# Side-chain replacements in a minibinder against a Eubacteriales PHP domain

The binder covered a mixed surface of helices and loops, with charged and aromatic side chains, on a polymerase/histidinol phosphatase (PHP) N-terminal domain-containing protein from Eubacteriales. Nothing was measured in the laboratory: every structure and every effect came from computational prediction.

Target sequence: MNYADLHIHSSYSDGSMTPEEIVDKAKSLGVKSISITDHDSIASQYIIKNDYKDINIISGIELSTEYDDLEIHILGYFIDIKDKNLNETVNRLNKARIERIEEILFKLNKNDIHLTLDELAIDLDSTVIGRSHVANAMVKKGYFDSYKAAFTNFLVKGKPAYVKGFKLNYKDAIKVINNSGGIAVLAHPGQIYKGLAIENIIKDLKFYGLRGVEVYHPSHSREQTNNFYNICKKYKLFITGGSDYHGKECYNENLIGSYGINEALLNKLINFKK

Starting 69-residue minibinder: SIDAENDAIVARERAEDTANLASMTQEDQDEFLDTLKGNARNTIAAGGPQAPLARKRLIMYKELEAQFQ

Predicted complex (target, then binder):
Amino acid sequence: MNYADLHIHSSYSDGSMTPEEIVDKAKSLGVKSISITDHDSIASQYIIKNDYKDINIISGIELSTEYDDLEIHILGYFIDIKDKNLNETVNRLNKARIERIEEILFKLNKNDIHLTLDELAIDLDSTVIGRSHVANAMVKKGYFDSYKAAFTNFLVKGKPAYVKGFKLNYKDAIKVINNSGGIAVLAHPGQIYKGLAIENIIKDLKFYGLRGVEVYHPSHSREQTNNFYNICKKYKLFITGGSDYHGKECYNENLIGSYGINEALLNKLINFKK
Amino acid sequence: SIDAENDAIVARERAEDTANLASMTQEDQDEFLDTLKGNARNTIAAGGPQAPLARKRLIMYKELEAQFQ
């Protein structure tokens, strides 16, 4: 098991386990440091107390951003969860999600599919609302036999109820993380389009204040891992890693700590914090 | 056998899901697969008679995710 796992998702975004269950699981596996990095949310950070004795919990977030026409994810570590601009940004992202869904429902109504926000049967205060909830409600109300049919016929780009979602520009995401006192890190660069431009993207992100790259991740081949490691050395970027753990026991799911970094690499981040 | 029936279901679904994914943007592919993986994980966690099929589906969705990255 690695010393630190800096990429974990809870029930406050798309993971199946509560933040408390994640902490208990990490402790039982002997992992010494974790960061719960929920998508576009810091709600889990307010639930978890910082005074656990046997494990270090690092504040975190994973922001969905745009780099030109590419979706890239920017991780934030050691963020001040009370920072005003960070909270305003997260609240803006949540409001934008709700407004997108309302516009989707309007377009569905124009196509004789009648759904209201209340019929999505979710708690908007505790759930990150998305198109999956709309598609599931279409099925429940009898408009389609399956999530796949609902999603693919109405909700994807080019279909009658498609609405482009709001995403932060990568520059704004990096700025918000850095200004909160955090460290901005490029998530799983191996998941970005497989063209040979990744080093140029990383250079561009560094120019705007990126400080690290997630080198160790389940989606990275050994060749990709070595390449990202060398890029980090070349451009003096921090090296991070995480399992991208999403939940309870599935065969072939990565365990908390199966990917991550050692204590020496984590200490570089800790020591930089100013 | 039930296991062979589940393999056949997954094979048909793989063909359908591959065709759907090929016509999607990366954003739509990601959300499509994330939802399907989540549904499979929840079915597995519930532990009922659908759990063996859900395990096979989850493996397929992760393979498709890697294919379309």
């Amino acid at each position: 098991m690695n010393y630190a796992d800096l990429h974990i998702h809870s029930s406050y975004s798309d993971g199946s386990m509560t933040p408390e269950e994640i902490v208990d699981k990490a402790k039982s596996l002997g992992v010494k440091s974790i960061s719960i990095t929920d998508h576009d949310s810091i709600a889990s950070q307010y639930i978890i107390k910082n005074d656990y004795k046997d494990i270090n919990i690092i504040s975190g977030i994973e922001l969905s951003t745009e780099y030109d026409d590419l979706e890239i994810h920017i991780l934030g570590y050691f963020i001040d969860i009370k920072d005003k601009n960070l909270n305003e940004t997260v609240n803006r992202l949540n409001k934008a999600r709700i407004e997108r869904i309302e516009e989707i429902l309007f377009k569905l109504n124009k196509n004789d599919i009648h759904l209201t926000l209340d019929e999505l049967a979710i708690d908007l205060d505790s759930t990150v609302i998305g198109r999956s909830h709309v598609a599931n409600a279409m099925v429940k109300k009898g408009y389609f036999d399956s999530y796949k049919a609902a999603f693919t016929n109405f909700l994807v780009k080019g279909k009658p109820a498609y609405v482009k979602g709001f995403k932060l520009n990568y520059k704004d995401a990096i700025k918000v993380i850095n200004n909160s006192g955090g460290i901005a890190v490029l998530a799983h660069p191996g998941q970005i389009y497989k063209g040979l431009a990744i080093e140029n993207i990383i250079k561009d992100l560094k120019f705007y204040g990126l400080r690290g790259v997630e080198v160790y991740h389940p989606s990275h081949s050994r060749e990709q891992t070595n390449n990202f490691y060398n890029i980090c050395k070349k451009y003096k970027l921090f090296i991070t890693g995480g399992s991208d753990y999403h939940g309870k026991e599935c065969y072939n799911e990565n365990l908390i700590g199966s990917y991550g970094i050692n204590e020496a690499l984590l200490n570089k981040l800790i020591n930089f914090k100013k | 056998s039930i296991d062979a029936e589940n393999d056949a279901i997954v094979a048909r679904e793989r063909a359908e899901d591959t065709a759907n994914l090929a016509s999607m943007t990366q954003e739509d592919q990601d959300e499509f697969l994330d939802t399907l993986k989540g549904n499979a994980r929840n079915t597995i966690a519930a532990g009922g008679p659908q759990a063996p099929l859900a395990r096979k589906r989850l493996i397929m969705y992760k393979e498709l995710e890697a294919q379309f990255q």

The binder's first helix lay against target Lys148 and Thr152, its second ran past target Arg100, Arg131, Tyr147 and Phe151, and its third met the target loop around Tyr251. Each mutant was built on and compared with the baseline, the best design up to that point. Replacements always refer to binder positions.

## 1. E27Q

E27Q was predicted to weaken binding. Glu27, in the second helix, had formed salt bridges with target Arg100 and Lys167, and the mutant had no reliable pose. Glutamine has a similar shape but no charge, which suggested that this basic patch favored an acidic partner.

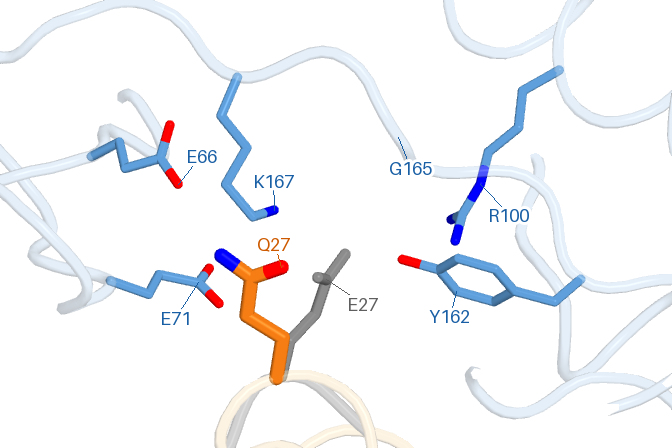
E27Q near target Arg100 and Lys167, with the old side chain in gray, the new one in orange and target residues in blue. These views use one predicted model apiece and draw its polar contacts as dashes; only those that persist from model to model count as bonds in the text.

## 2. E31M

The replacement E31M was predicted to impair binding. Glu31 had made a salt bridge with target Arg131, hydrogen-bonded to its backbone and rested against target Phe151. The mutant docked differently, with Met31 beside target Ala264 and Leu265. Methionine could not reproduce the polar contacts, which had probably helped to fix the original orientation.

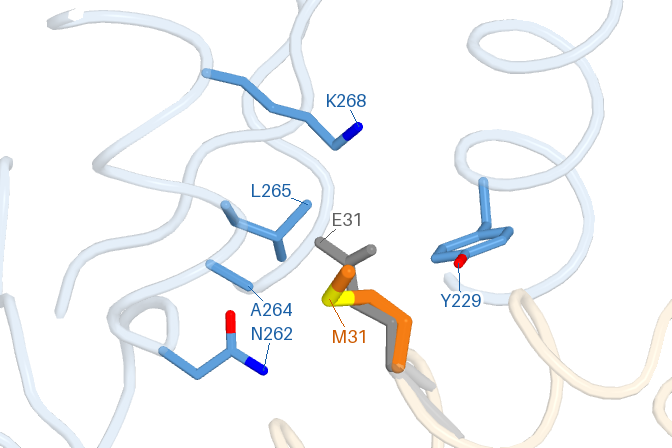
E31M near target Ala264 and Leu265, with the old binder superimposed on the new pose.

## 3. L58W

L58W, in the third helix, was predicted to strengthen binding. Leu58 had only grazed target Glu253, whereas Trp58 lay against target Cys250. The larger indole ring probably reached loop surface that leucine had left uncovered. This mutant became the baseline.

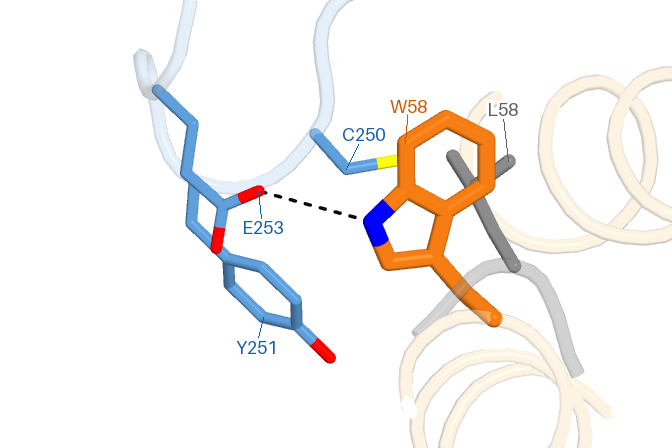
L58W beside target Cys250, Tyr251 and Glu253.

## 4. N20R

N20R was predicted to be very harmful. Asn20, in the first helix, had sat against target Thr152, and with arginine no dependable pose emerged. A long, positive side chain may have been hard to fit there, particularly with target Lys148 nearby.

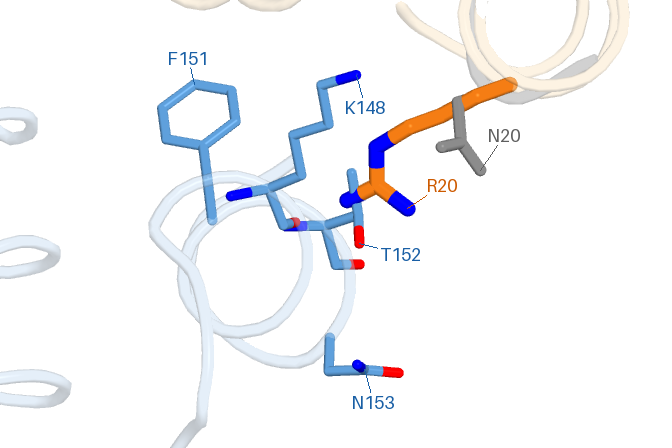
N20R near target Lys148 and Thr152, with the mutant superimposed on the earlier design's pose.

## 5. F32P

With F32P, binding was predicted to diminish sharply. Phe32 had nestled among target Lys148, Phe151 and Thr152, and the mutant could not be placed with confidence. Proline removed the aromatic ring and probably also distorted the second helix, two effects that this mutant could not separate.

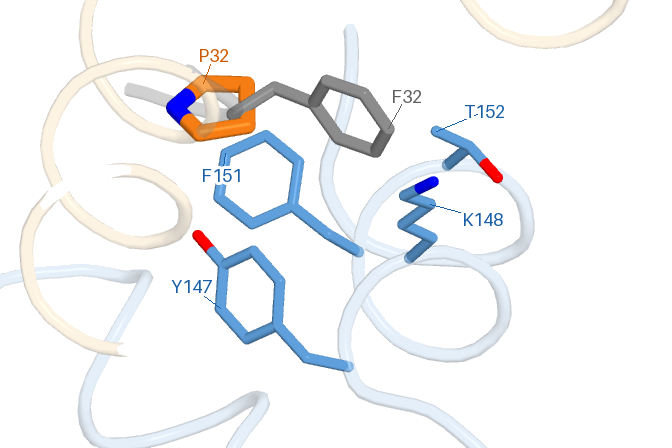
F32P among target Tyr147, Lys148, Phe151 and Thr152.

## 6. D17G

D17G was predicted to weaken binding severely. Asp17, in the first helix, had lain against target Lys148 and formed a salt bridge with it, while Gly17 made no lasting contact. Elsewhere, binder Gln69 left target Gln191 and binder Trp58 reached target Glu249. The missing charge pair was a likely cause, although glycine may also have loosened the helix.

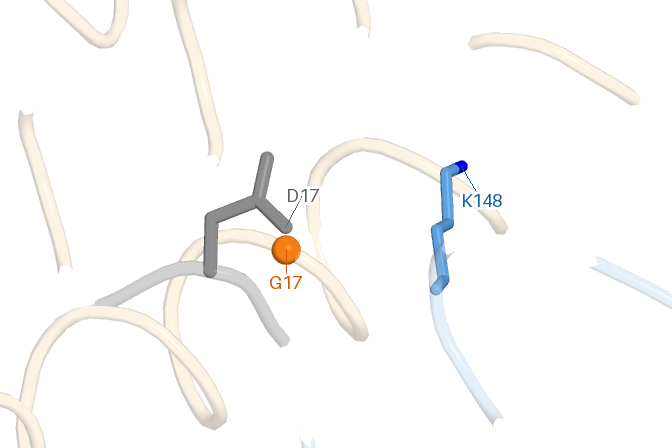
D17G opposite target Lys148.

## 7. T35G

T35G was predicted to boost binding greatly. Thr35, in the second helix, had touched target Ser132 and hydrogen-bonded to target Tyr147, whereas Gly35 only brushed them. Binder Glu31 gained a salt bridge with target Arg100, and binder Glu27 traded its bridge with target Lys167 for hydrogen bonds to target Arg131 and Tyr162. Binder Met24 and Arg55 lost contact with target Phe151 and Tyr251, respectively.

Removing the branched side chain may have let the helix settle into a better position, outweighing the lost hydrogen bond. The new baseline carried L58W/T35G.

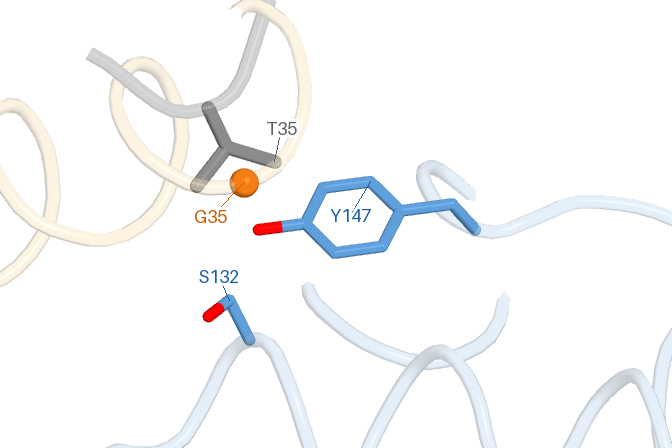
T35G next to target Ser132 and Tyr147.

## 8. E13Y

E13Y was predicted to be harmless, though it offered no gain and was not kept. Glutamate and tyrosine alike only skimmed target Lys148 from the first helix. Binder Glu16 picked up a salt bridge with that lysine, possibly making up for the removed charge.

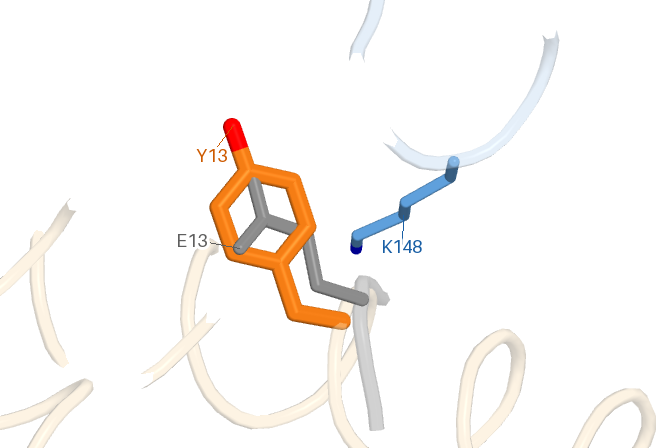
E13Y near target Lys148.

## 9. I44T

Predicted binding was essentially unchanged by I44T. Ile44, in the second helix, had leaned on target Cys250, and the smaller, more polar threonine made no persistent contact. That hydrophobic contact apparently contributed little. The baseline kept isoleucine.

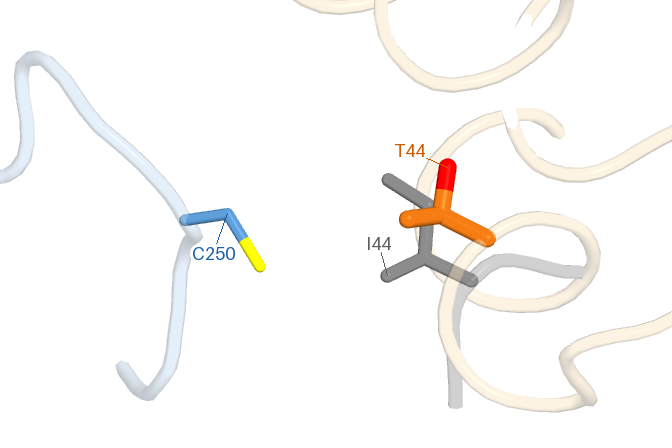
I44T near target Cys250.

## 10. R41K

R41K was predicted to be neutral. Arg41, in the second helix, had formed a salt bridge with target Glu249, while Lys41 came only marginally within reach of target Asp14 and Glu249. The bridge seemed dispensable in this baseline, at least while the positive charge remained. Arginine was retained.

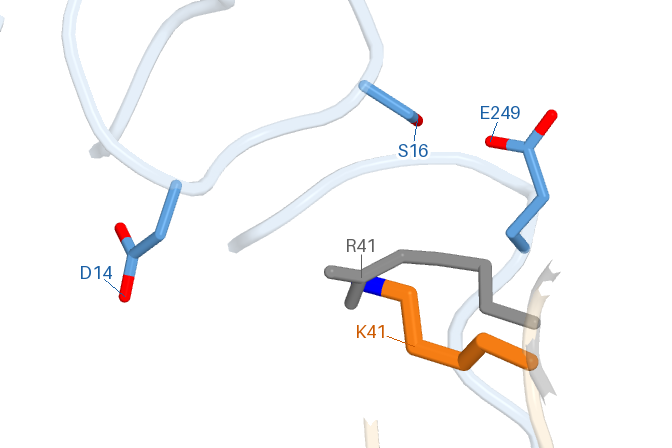
R41K near target Asp14, Ser16 and Glu249.

## 11. I44L

I44L was predicted neither to improve nor to impair binding. Leucine lay against target Tyr251, whereas isoleucine had met target Cys250. Together with the threonine mutant, this suggested a tolerant position, and the baseline stood.

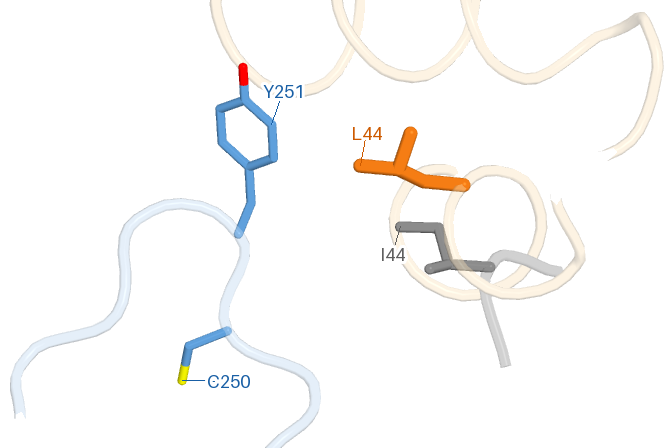
I44L beside target Cys250 and Tyr251.

## 12. R55M

For R55M, in the third helix, the predicted effect was negligible. Arg55 had scarcely reached target Cys250, and Met55 made fuller contact with it. Neither the charge nor the added nonpolar contact appeared decisive in this baseline, so the replacement was not adopted.

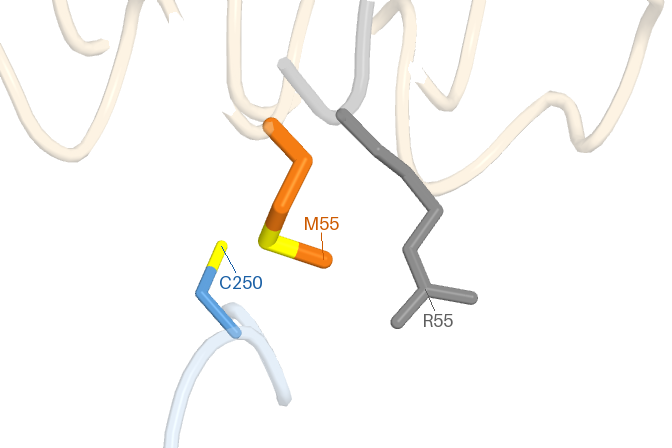
R55M near target Cys250.

## 13. N39L

N39L was predicted to improve binding. Asn39, in the second helix, had hydrogen-bonded to target Asn136, whereas Leu39 rested on target Tyr147. Binder Arg41 gained contact with target Cys250 and a hydrogen bond to the backbone of target Lys248, despite that lysine's like charge. Binder Glu27 lost its hydrogen bonds to target Arg131 and Tyr162.

A nonpolar side chain against the tyrosine ring was plausibly worth more than the old polar contact. The baseline now carried L58W/T35G/N39L.

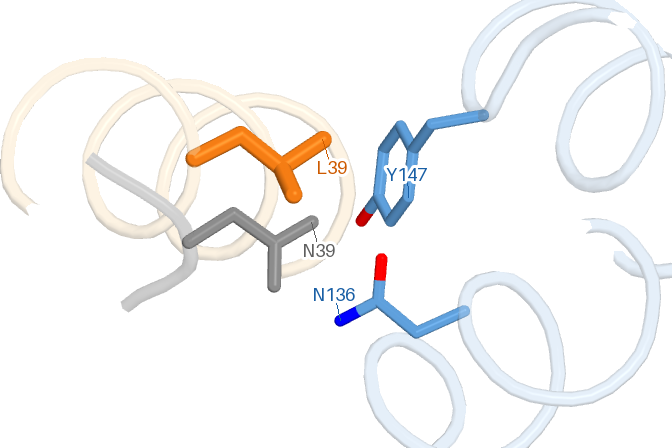
N39L near target Asn136 and Tyr147.

## 14. R55Q

R55Q was predicted to impair binding strongly. In this baseline Arg55 lay against target Tyr251, and Gln55 kept that contact and added a hydrogen bond. Binder Glu27 regained its bond to target Tyr162, but binder Arg41 lost its hold on target Lys248.

The contacts at position 55 did not explain the decline. Since methionine had been tolerated in the previous baseline, a simple need for positive charge could not be inferred.

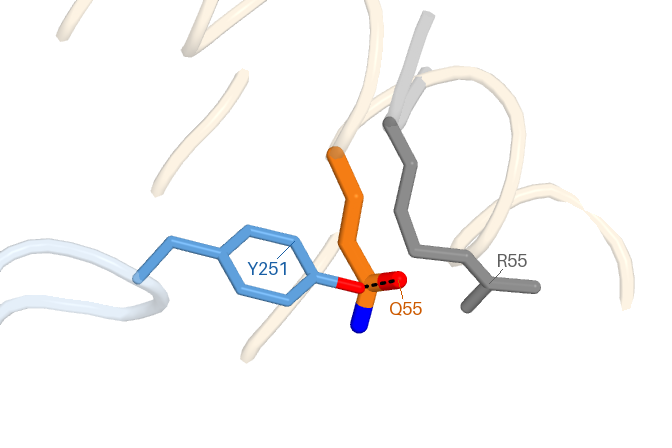
R55Q beside target Tyr251.

## 15. K62Y

K62Y was predicted to diminish binding substantially. Lys62, in the third helix, had formed a salt bridge with target Glu249, and Tyr62 found no stable partner. Binder Arg41 again separated from target Lys248. The charge pair may therefore have helped hold the binder against this whole loop.

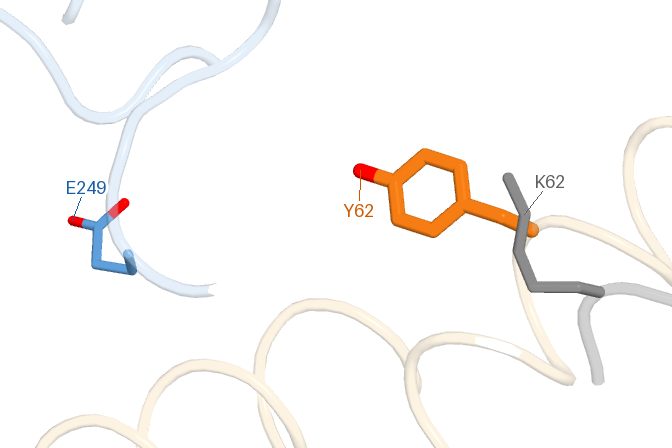
K62Y near target Glu249.

## 16. F32S

The replacement F32S was predicted to be harmful. Phe32 had contacted target Tyr147, Lys148, Phe151 and Thr152, and its backbone had hydrogen-bonded to that tyrosine. Ser32 touched only target Phe151. Binder Glu31 lost its salt bridge with target Arg100, while binder Glu27 recovered one with target Lys167. As with proline, the loss of a large ring from this surface was a likely cause.

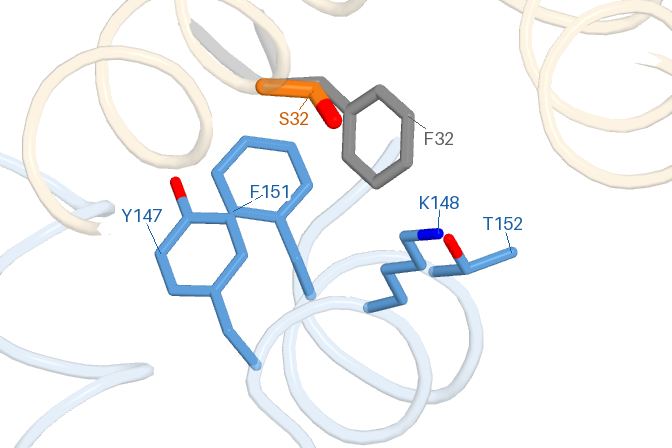
F32S among target Tyr147, Lys148, Phe151 and Thr152.

## The final design

The best design carried T35G/N39L/L58W. It was predicted to bind far more strongly than the starting design, with a confidently modelled interface.

Final sequence: SIDAENDAIVARERAEDTANLASMTQEDQDEFLDGLKGLARNTIAAGGPQAPLARKRWIMYKELEAQFQ

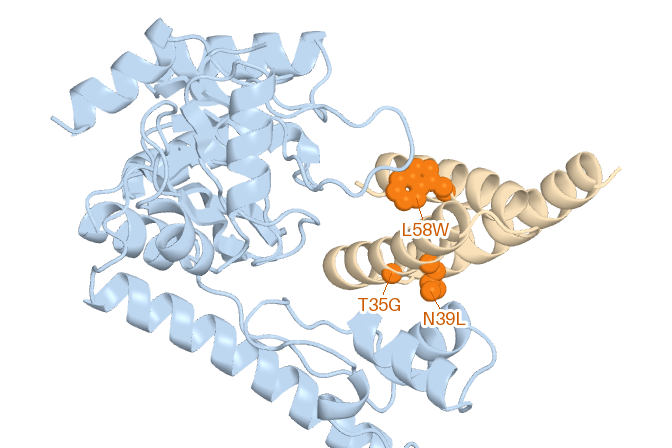
The final complex, with the target in pale blue, the binder in pale orange and the side chains that differ from the start as orange spheres.

## What the predictions favored

At the target helix bearing Tyr147, Lys148, Phe151 and Thr152, the predictions favored an aromatic ring at binder position 32, leucine at 39 and glycine over threonine at 35. They also favored acidic binder residues facing the target's positive charges: Asp17 at Lys148, Glu27 at Arg100, and Glu31 at Arg100 and Arg131. At the target loop from Lys248 to Tyr251, they preferred a broad tryptophan at binder position 58 and a lysine at 62 to pair with target Glu249.

Binder positions 13, 41 and 44 tolerated the replacements tried. The predictions argued against removing the charge at binder positions 17, 27, 31 or 62, and against arginine at 20, proline or serine at 32, and glutamine at 55.